The target was 2-amino-4-hydroxy-6-hydroxymethyldihydropteridine diphosphokinase from Halieaceae, an enzyme of folate synthesis. Its binding site combined strand residues with several loops and adjoining helices, presenting a mixture of aromatic and charged side chains.

Target sequence: MTEVFLGVGSNIDRESNLIAGLDALSALFGDLRTSAVYESEAIGFSGDPFLNMVVRAQSELAVGALQRALRDIEYAHGRPKNAKRFSSRRLDIDILLVGTLAGDIDGVALPRGEVLENAFVLRPLAELAPRHVHPTMNQTFSSLWASYDQPSQPLTRLALAWRGRTLGDDAPLELAS

The starting design was a 65-residue minibinder: SEPVRKLARELIQLIREFIEYLASGEATGETLKDSFNIFSYDAQKILQRMIFHIRKDEREAAAQQ

Predicted starting complex, target first:
Amino acid sequence: MTEVFLGVGSNIDRESNLIAGLDALSALFGDLRTSAVYESEAIGFSGDPFLNMVVRAQSELAVGALQRALRDIEYAHGRPKNAKRFSSRRLDIDILLVGTLAGDIDGVALPRGEVLENAFVLRPLAELAPRHVHPTMNQTFSSLWASYDQPSQPLTRLALAWRGRTLGDDAPLELAS
Amino acid sequence: SEPVRKLARELIQLIREFIEYLASGEATGETLKDSFNIFSYDAQKILQRMIFHIRKDEREAAAQQ
């Protein structure tokens, strides 16, 4: 069993697709630990605002098998596999970290670069695992978030229920700005 | 910098693919909003990553002066 961190996002029927994603991930991994849900606004041009969260789970899958399983979940929430890129995806699930693995493993760059770069990844990740250390930066996620240029990518923390709980209730609230 | 140039190339490729999708005639009035939201989500992630690296490059240049 290896600890994995997954980014989950949607901007199409976004709450229902996140809930469906969490149900599918629970079926795949069993127990999940989840951040709160965060809303982002578009920069420069309009699209519907998107929601993101981070999920922490235990996995026995190799990185390549994990990526294929997550892609299958994405396809289950879209059109058939032969659909054009821009006609089928309502749910986005990314591998952020797999244990302490670093590098290109089974074609997956680990840790995912967005962990350091996108506030909608780093903030929920730091909320969920504040003391966890980024394997190549050798800093905790709470330290990385504290030094992040937070005004550059503003976020709104939302209350969204899943299975009778508000997502993020198990996470420290001290990271909320 | 190299990270900014790499992300710019990724953004150009994404834009090209979306234009080709629109030109293919596969978008319908019913699906166009969803298709634009898929494109916008991917594009916004790249743009935010570019902004991160541009600001990092600027801080590093200022520190060397």
């Amino acid at each position: 069993m290896t600890e994995v961190f997954l980014g989950v996002g949607s901007n199409i029927d976004r709450e229902s697709n996140l809930i469906a994603g969490l149900d599918a991930l629970s079926a795949l991994f069993g127990d999940l630990r989840t951040s709160a849900v965060y809303e982002s606004e578009a920069i420069g041009f309009s699209g519907d605002p998107f929601l993101n969260m981070v999920v922490r789970a235990q996995s026995e899958l190799a990185v390549g098998a994990l990526q294929r399983a997550l892609r299958d979940i994405e396809y289950a929430h879209g059109r058939p596999k032969n659909a054009k890129r821009f006609s089928s995806r309502r749910l986005d699930i990314d591998i952020l970290l797999v244990g302490t693995l670093a590098g290109d493993i089974d074609g997956v760059a680990l840790p995912r670069g967005e962990v350091l770069e996108n506030a909608f990844v780093l903030r929920p990740l730091a909320e969920l695992a504040p003391r966890h250390v980024h394997p190549t930066m050798n800093q905790t996620f709470s330290s990385l978030w504290a030094s992040y240029d937070q005004p550059s990518q503003p976020l709104t923390r939302l209350a969204l229920a899943w299975r009778g709980r508000t997502l993020g209730d198990d996470a420290p609230l001290e990271l909320a700005s | 910098s190299e990270p900014v140039r790499k992300l710019a190339r990724e953004l150009i490729q994404l834009i090209r693919e979306f234009i080709e999708y629109l030109a293919s005639g596969e978008a319908t009035g019913e699906t166009l909003k969803d298709s634009f939201n898929i494109f916008s989500y991917d594009a916004q992630k790249i743009l935010q990553r570019m902004i991160f690296h541009i600001r990092k490059d600027e801080r590093e240049a200022a520190a060397q002066q």

The binder's first helix lay against the target loop around Phe86, while its second ran across the site, from target Ile12 and Asp48 to Tyr148 and Asp149. All structures and binding outcomes described here were computed by structure prediction, and none was measured. Each variant was made from, and compared with, the best design so far, called the reference.

The first variant carried F52D. In the second helix, binder Phe52 had rested against target Leu116, Glu117 and Tyr148. Predicted binding was far weaker, and the binder could not be placed reliably. Aspartate probably sacrificed a broad nonpolar surface while bringing negative charge close to target Glu117.

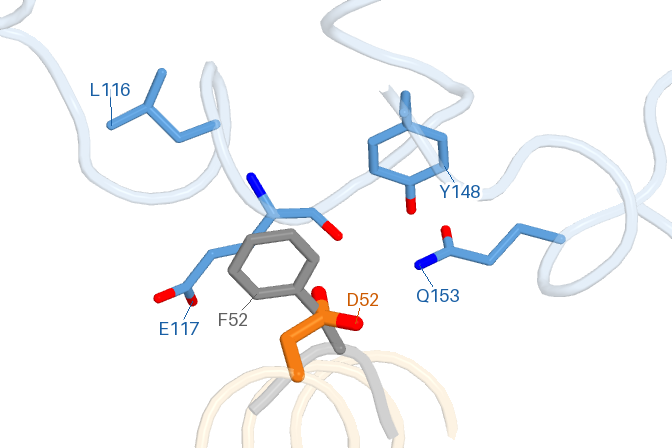
F52D near target Leu116, Glu117 and Tyr148, with the old side chain gray, the new one orange and target residues blue. Dashes in these pictures mark polar contacts in a single prediction; only those that persist from model to model count as bonds in the text.

Q48M+H53Y changed binder Gln48, which touched target Ile43, Phe120 and Gln153, and binder His53, which hydrogen-bonded to target Glu117. Predicted binding was essentially unchanged, so the reference stayed. Binder Tyr53 preserved the hydrogen bond and Met48 additionally reached target Phe50, but losses nearby, at target Phe45 and Asn118, may have offset that gain.

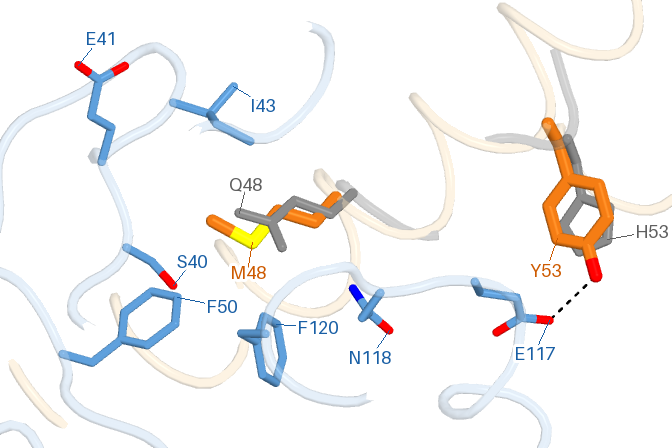
Q48M+H53Y with target Ile43, Phe50, Glu117 and Phe120.

Next came E17W+F36W+Q44N. Binder Glu17 had paired with target Arg85 and touched Phe86; binder Phe36 and Gln44 lay along the target's Phe45 loop, the glutamine bonding to the Ile43 backbone. The modelled interface improved, and this became the reference. Binder Trp17 lay against target Arg85 and Phe86, while binder Trp36, Asn44 and the unchanged Ser40 formed new hydrogen bonds to the target backbone at Phe45 or Ser46. Better pairing with that loop plausibly helped, although no substitution could be credited individually.

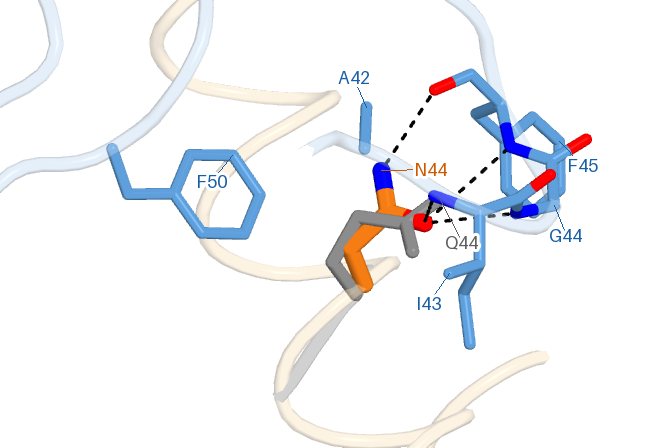
Q44N beside target Ala42, Ile43, Gly44, Phe45 and Phe50.

Y21L+L47M+R49L altered separate patches. Binder Tyr21 had contacted target Phe86 and Ser87, binder Leu47 covered target Ile43 through Phe45, and binder Arg49 formed a salt bridge with target Glu117. This variant was predicted to bind much more weakly and gave no dependable bound arrangement. Losing the aromatic ring or the charge pair could have been responsible, but their effects were inseparable here.

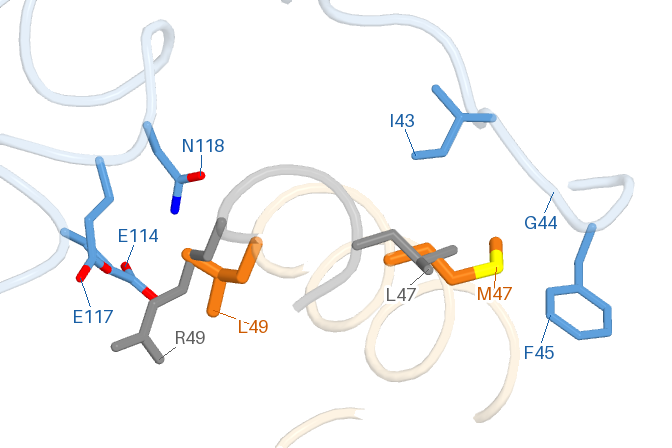
L47M+R49L with target Ile43, Phe45, Glu114 and Glu117.

In N44D+F52Y, the substitutions fell on binder Asn44, hydrogen-bonded to the backbone of target Ile43 and Phe45, and on binder Phe52, seated by target Leu116, Glu117 and Tyr148. The modelled interface deteriorated. Both new residues kept the old partners, and binder Asp44 even added a bond to target Gly44, but contacts with target Ser10, Ser46 and Glu114 slipped elsewhere. The cost may have come from shielding a carboxylate or hydroxyl from water.

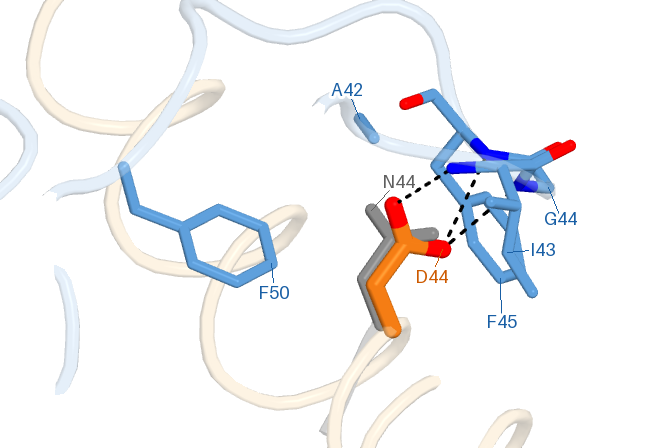
N44D alongside target Ile43, Gly44 and Phe45.

F52K put lysine in place of the binder ring that met target Leu116, Glu117 and Tyr148. Predicted binding weakened sharply, leaving no trustworthy complex to inspect. With either charge now disfavored there, the patch seemed to need nonpolar packing more than a counterion for target Glu117.

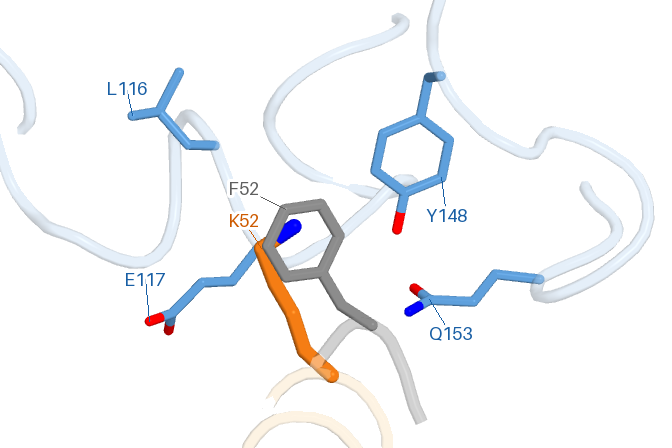
F52K near target Leu116, Glu117 and Tyr148.

L11A+F52L+R55Y replaced the same ring together with binder Leu11, which touched target Phe45, and binder Arg55, which paired with target Asp149. The modelled interface deteriorated severely, and the binder's position became uncertain. Smaller nonpolar side chains and a missing salt bridge might all have contributed, so leucine at position 52 could not be judged by itself.

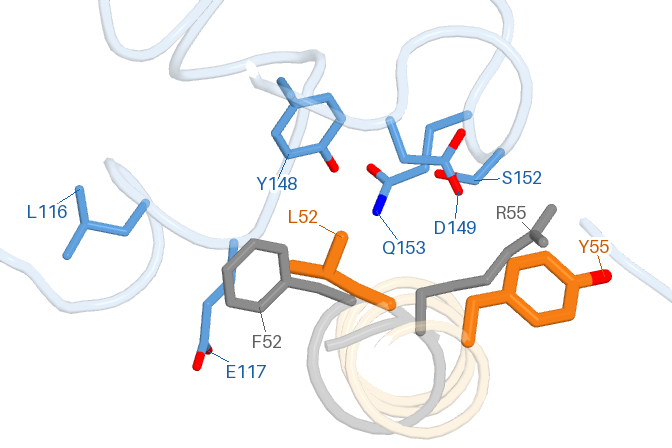
F52L+R55Y with target Leu116, Glu117, Tyr148 and Asp149.

F18T+R59S involved binder Phe18, which leaned on target Phe86, and binder Arg59, which only grazed target Asp149. The variant was predicted to bind about as tightly as the reference and was not kept. Binder Thr18 still reached target Phe86, while binder Ser59 had no lasting partner. Apparently neither original side chain was essential in this setting.

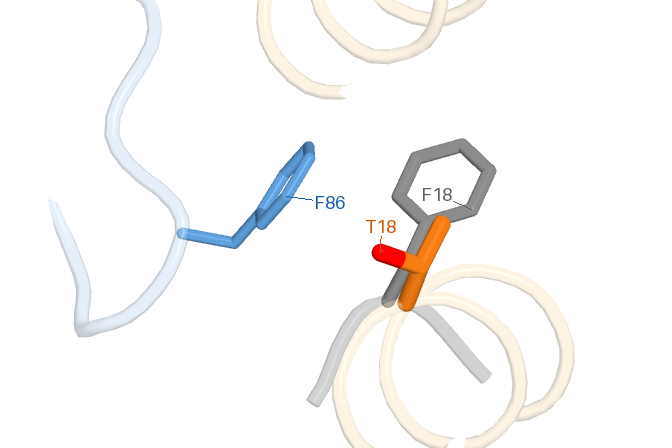
F18T next to target Phe86.

R55Q changed only the binder arginine that formed a salt bridge with target Asp149. Predicted binding was weaker. The glutamine merely brushed target Asp149 and Ser152, and the distant binder Ser40 lost its hydrogen bonds to the target backbone. The charge pair probably helped secure this end of the helix.

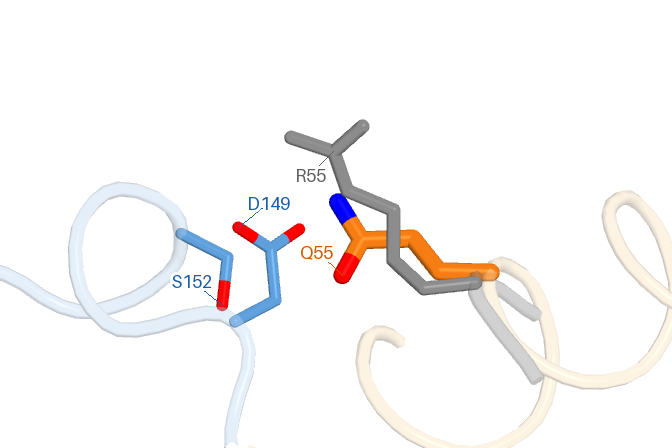
R55Q with target Asp149 and Ser152.

N37D acted earlier in that helix, where binder Asn37 hydrogen-bonded to both the side chain and backbone of target Asp48. The design was predicted to bind more weakly. Binder Asp37 retained contact with target Asn11 and Ile12, but the bonds to Asp48 disappeared. A likely explanation was that an amide donor had become a carboxylate facing another negative charge.

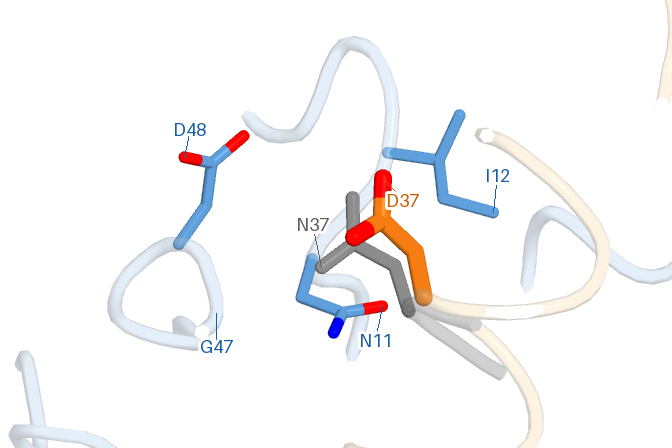
N37D among target Asn11, Ile12, Gly47 and Asp48.

S35G+Q48N+H53D replaced binder Ser35, bonded to the target Phe86 backbone; binder Gln48, against target Ile43, Phe120 and Gln153; and binder His53, bonded to target Glu117. Predicted binding was much weaker, with no convincing placement of the binder. Glycine may have loosened the helix, and aspartate may have repelled target Glu117, though neither effect was isolated.

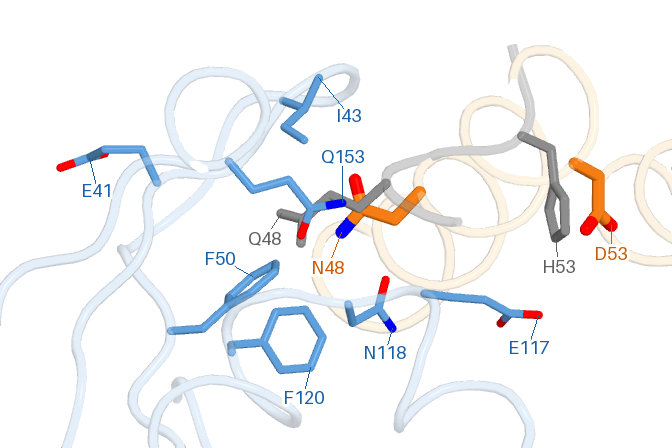
Q48N+H53D with target Ile43, Glu117, Phe120 and Gln153.

E26A+K33Y exchanged charged residues. In the reference, Glu26 in the binder's loop paired with target Lys84, and binder Lys33 scarcely reached target Asp48. Predicted binding was stronger, and both substitutions were carried forward. Binder Tyr33 lay against target Asp48 and hydrogen-bonded to it, binder Ala26 still touched target Lys84, and binder Ile15 came into contact with target Phe45. These gains may have outweighed the salt bridges lost to target Lys84 and Glu114, but each substitution's share remained unknown.

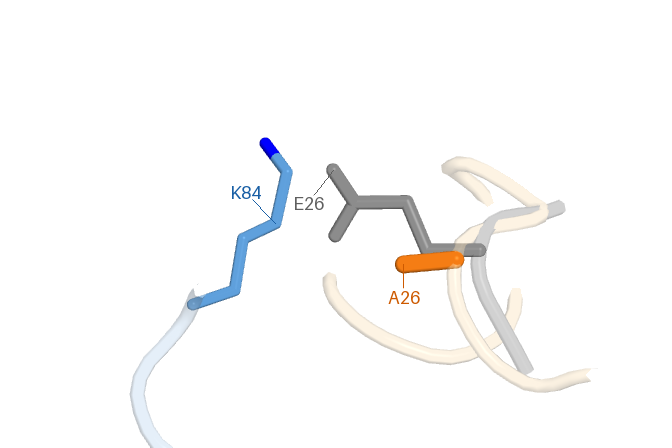
E26A beside target Lys84.

L14I+I15M+K45Y followed. Binder Leu14 and Ile15 had touched target Phe86 and Phe45, respectively, while binder Lys45 bridged target Asp92 and Asp94. The modelled interface deteriorated greatly. Binder Tyr45 hydrogen-bonded to target Glu114 but left those aspartates without their partner, and binder Ile14 and Met15 made only glancing contact. Lost charge complementarity, perhaps compounded by looser packing, was a plausible cause.

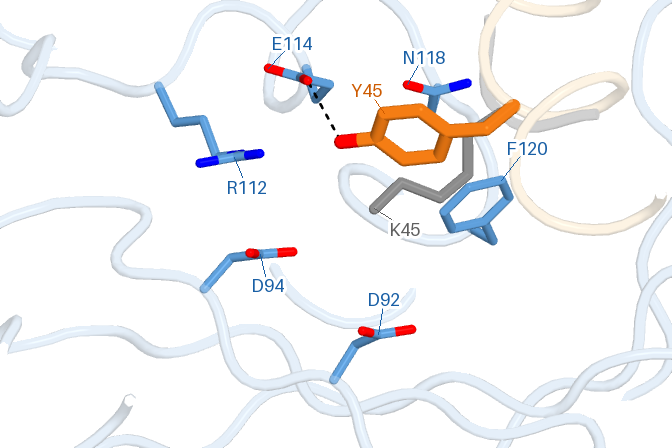
K45Y with target Asp92, Asp94, Glu114 and Phe120.

In S35G+I38Y+R49M, binder Ser35 and Arg49, the polar partners of target Phe86 and Glu117, changed along with binder Ile38, which nestled among target Ile12, Phe86, Ser87 and Arg89. Binding was predicted to be far weaker. Binder Tyr38 contacted target Phe86 and Arg90, binder Gly35 hardly met the target, and binder Met49 kept its packing without the salt bridge. The tyrosine may have been too bulky, although the lost polar bonds offered another explanation.

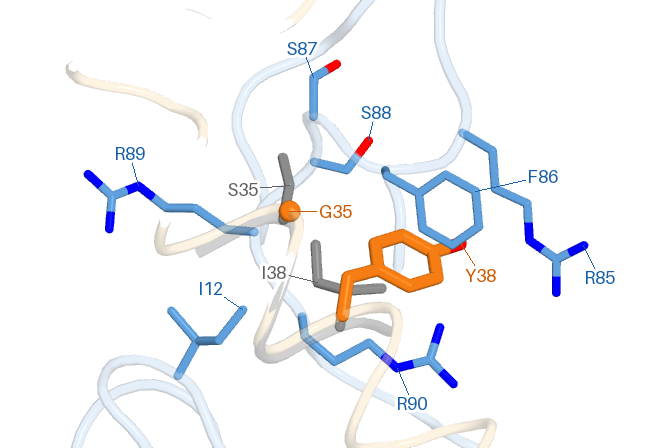
S35G+I38Y with target Ile12 and the loop from Arg85 to Arg90.

S40I+N44W substituted binder Ser40 and Asn44, which by then hydrogen-bonded to the target backbone from Ile43 to Phe45. A large deterioration of the modelled interface followed. Binder Ile40 rested on target Phe45 and binder Trp44 on target Ile43 and Phe120, but those backbone bonds were gone. Binder Leu11 and Ile15 also parted from target Phe45, suggesting that the added bulk disturbed the loop's fit.

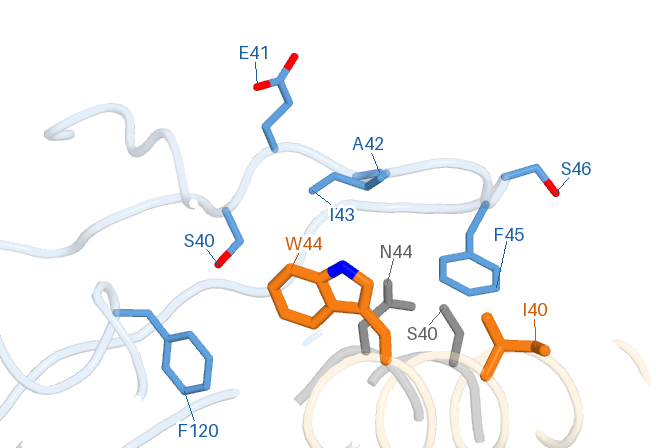
S40I+N44W near target Ile43, Phe45, Ser46 and Phe120.

W17M+F52N replaced binder Trp17, against target Arg85 and Phe86, and binder Phe52, against target Leu116, Glu117 and Tyr148. The variant was predicted to bind far more weakly. Binder Met17 kept the same partners, whereas binder Asn52 retained only target Glu117. This fitted the earlier evidence for a nonpolar ring at position 52, without excluding a cost from losing tryptophan.

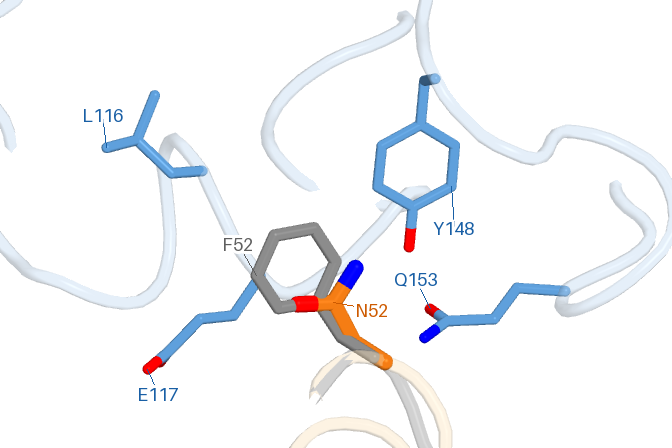
F52N with target Leu116, Glu117 and Tyr148.

Q48A shortened binder Gln48, which lay against target Ile43, Phe120 and Gln153. The design was predicted to bind more tightly and became the reference. Binder Ala48 gave up that packing but kept its backbone hydrogen bond to target Gln153. Binder Lys45 regained a salt bridge to target Glu114, and the backbone of binder Arg49 bonded to target Asn118, although binder Phe52 lost touch with target Leu116. Alanine's small size and preference for helices may have let this segment settle more favorably.

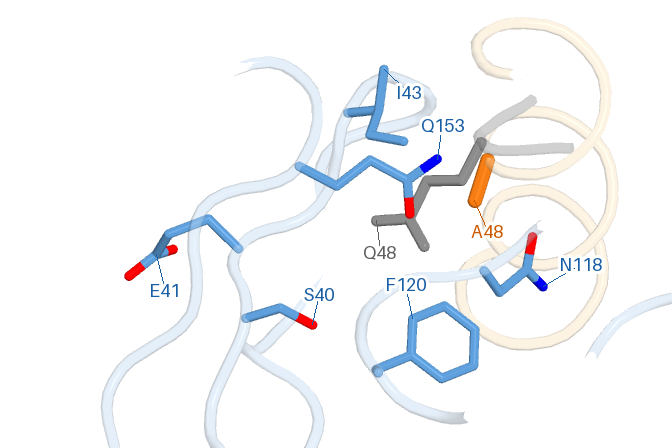
Q48A among target Ile43, Asn118, Phe120 and Gln153.

F18Y+I38T+Y41P changed binder Phe18 and Ile38, both touching target Phe86, and binder Tyr41, which lay against target Gly9 through Asn11 and Phe50 and hydrogen-bonded to target Asn52 and Asp92. Predicted binding weakened greatly. Binder Pro41 retained only target Phe50, while binder Tyr18 and Thr38 still met target Phe86. Proline probably distorted the helix as well as vacating the pocket, though the other substitutions may have contributed.

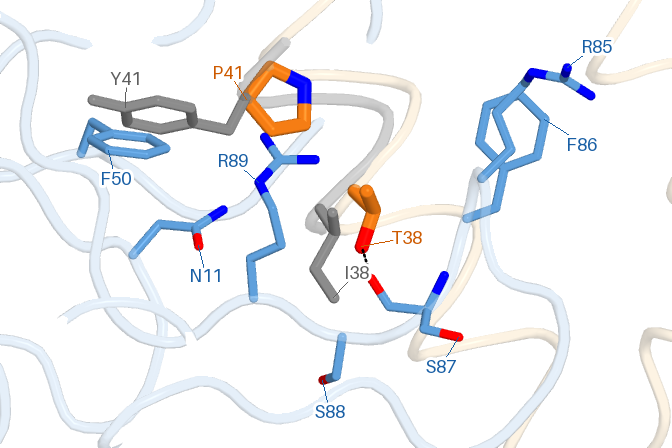
I38T+Y41P with target Asn11, Phe50, Phe86 and Ser87.

The best design overall carried E17W+E26A+K33Y+F36W+Q44N+Q48A. Its interface was modelled with confidence, and its predicted binding was far stronger than that of the starting design.

Final sequence: SEPVRKLARELIQLIRWFIEYLASGAATGETLYDSWNIFSYDANKILARMIFHIRKDEREAAAQQ

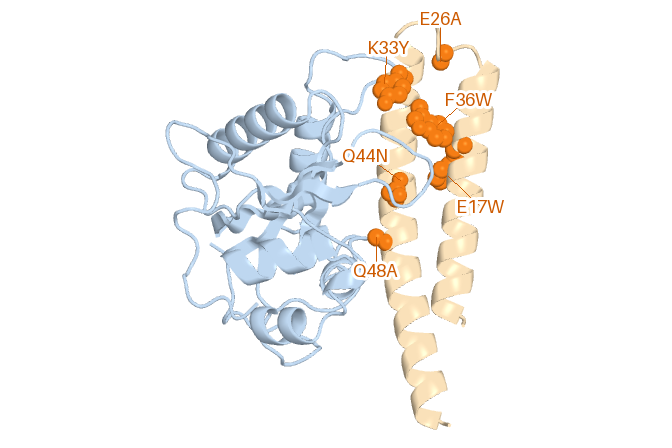
The final complex, with the target pale blue, the binder pale orange and side chains that differ from the start as orange spheres.

Taken together, the predictions favored a second helix matched to each patch it crossed. Single substitutions gave the clearest guidance: binder Phe52 as a nonpolar ring by target Glu117 and Tyr148, binder Asn37 as a neutral donor to target Asp48, binder Arg55 as a positive partner for target Asp149, and a small alanine at binder position 48.

Combined substitutions supported further preferences less directly. These were small polar residues at binder positions 40 and 44 for the target's Phe45 loop, binder Tyr41 reaching target Asn52 and Asp92, and binder Lys45 and Arg49 facing the target's acidic residues. Binder Trp17, Tyr33 and Trp36 supplied aromatic contacts with the target's loops, and binder Ile38 fitted beside target Phe86. The predictions disfavored charged or small polar residues at binder position 52 and a carboxylate at 37, and, more tentatively, extra bulk at 38, 40 or 44 and glycine or proline within the second helix.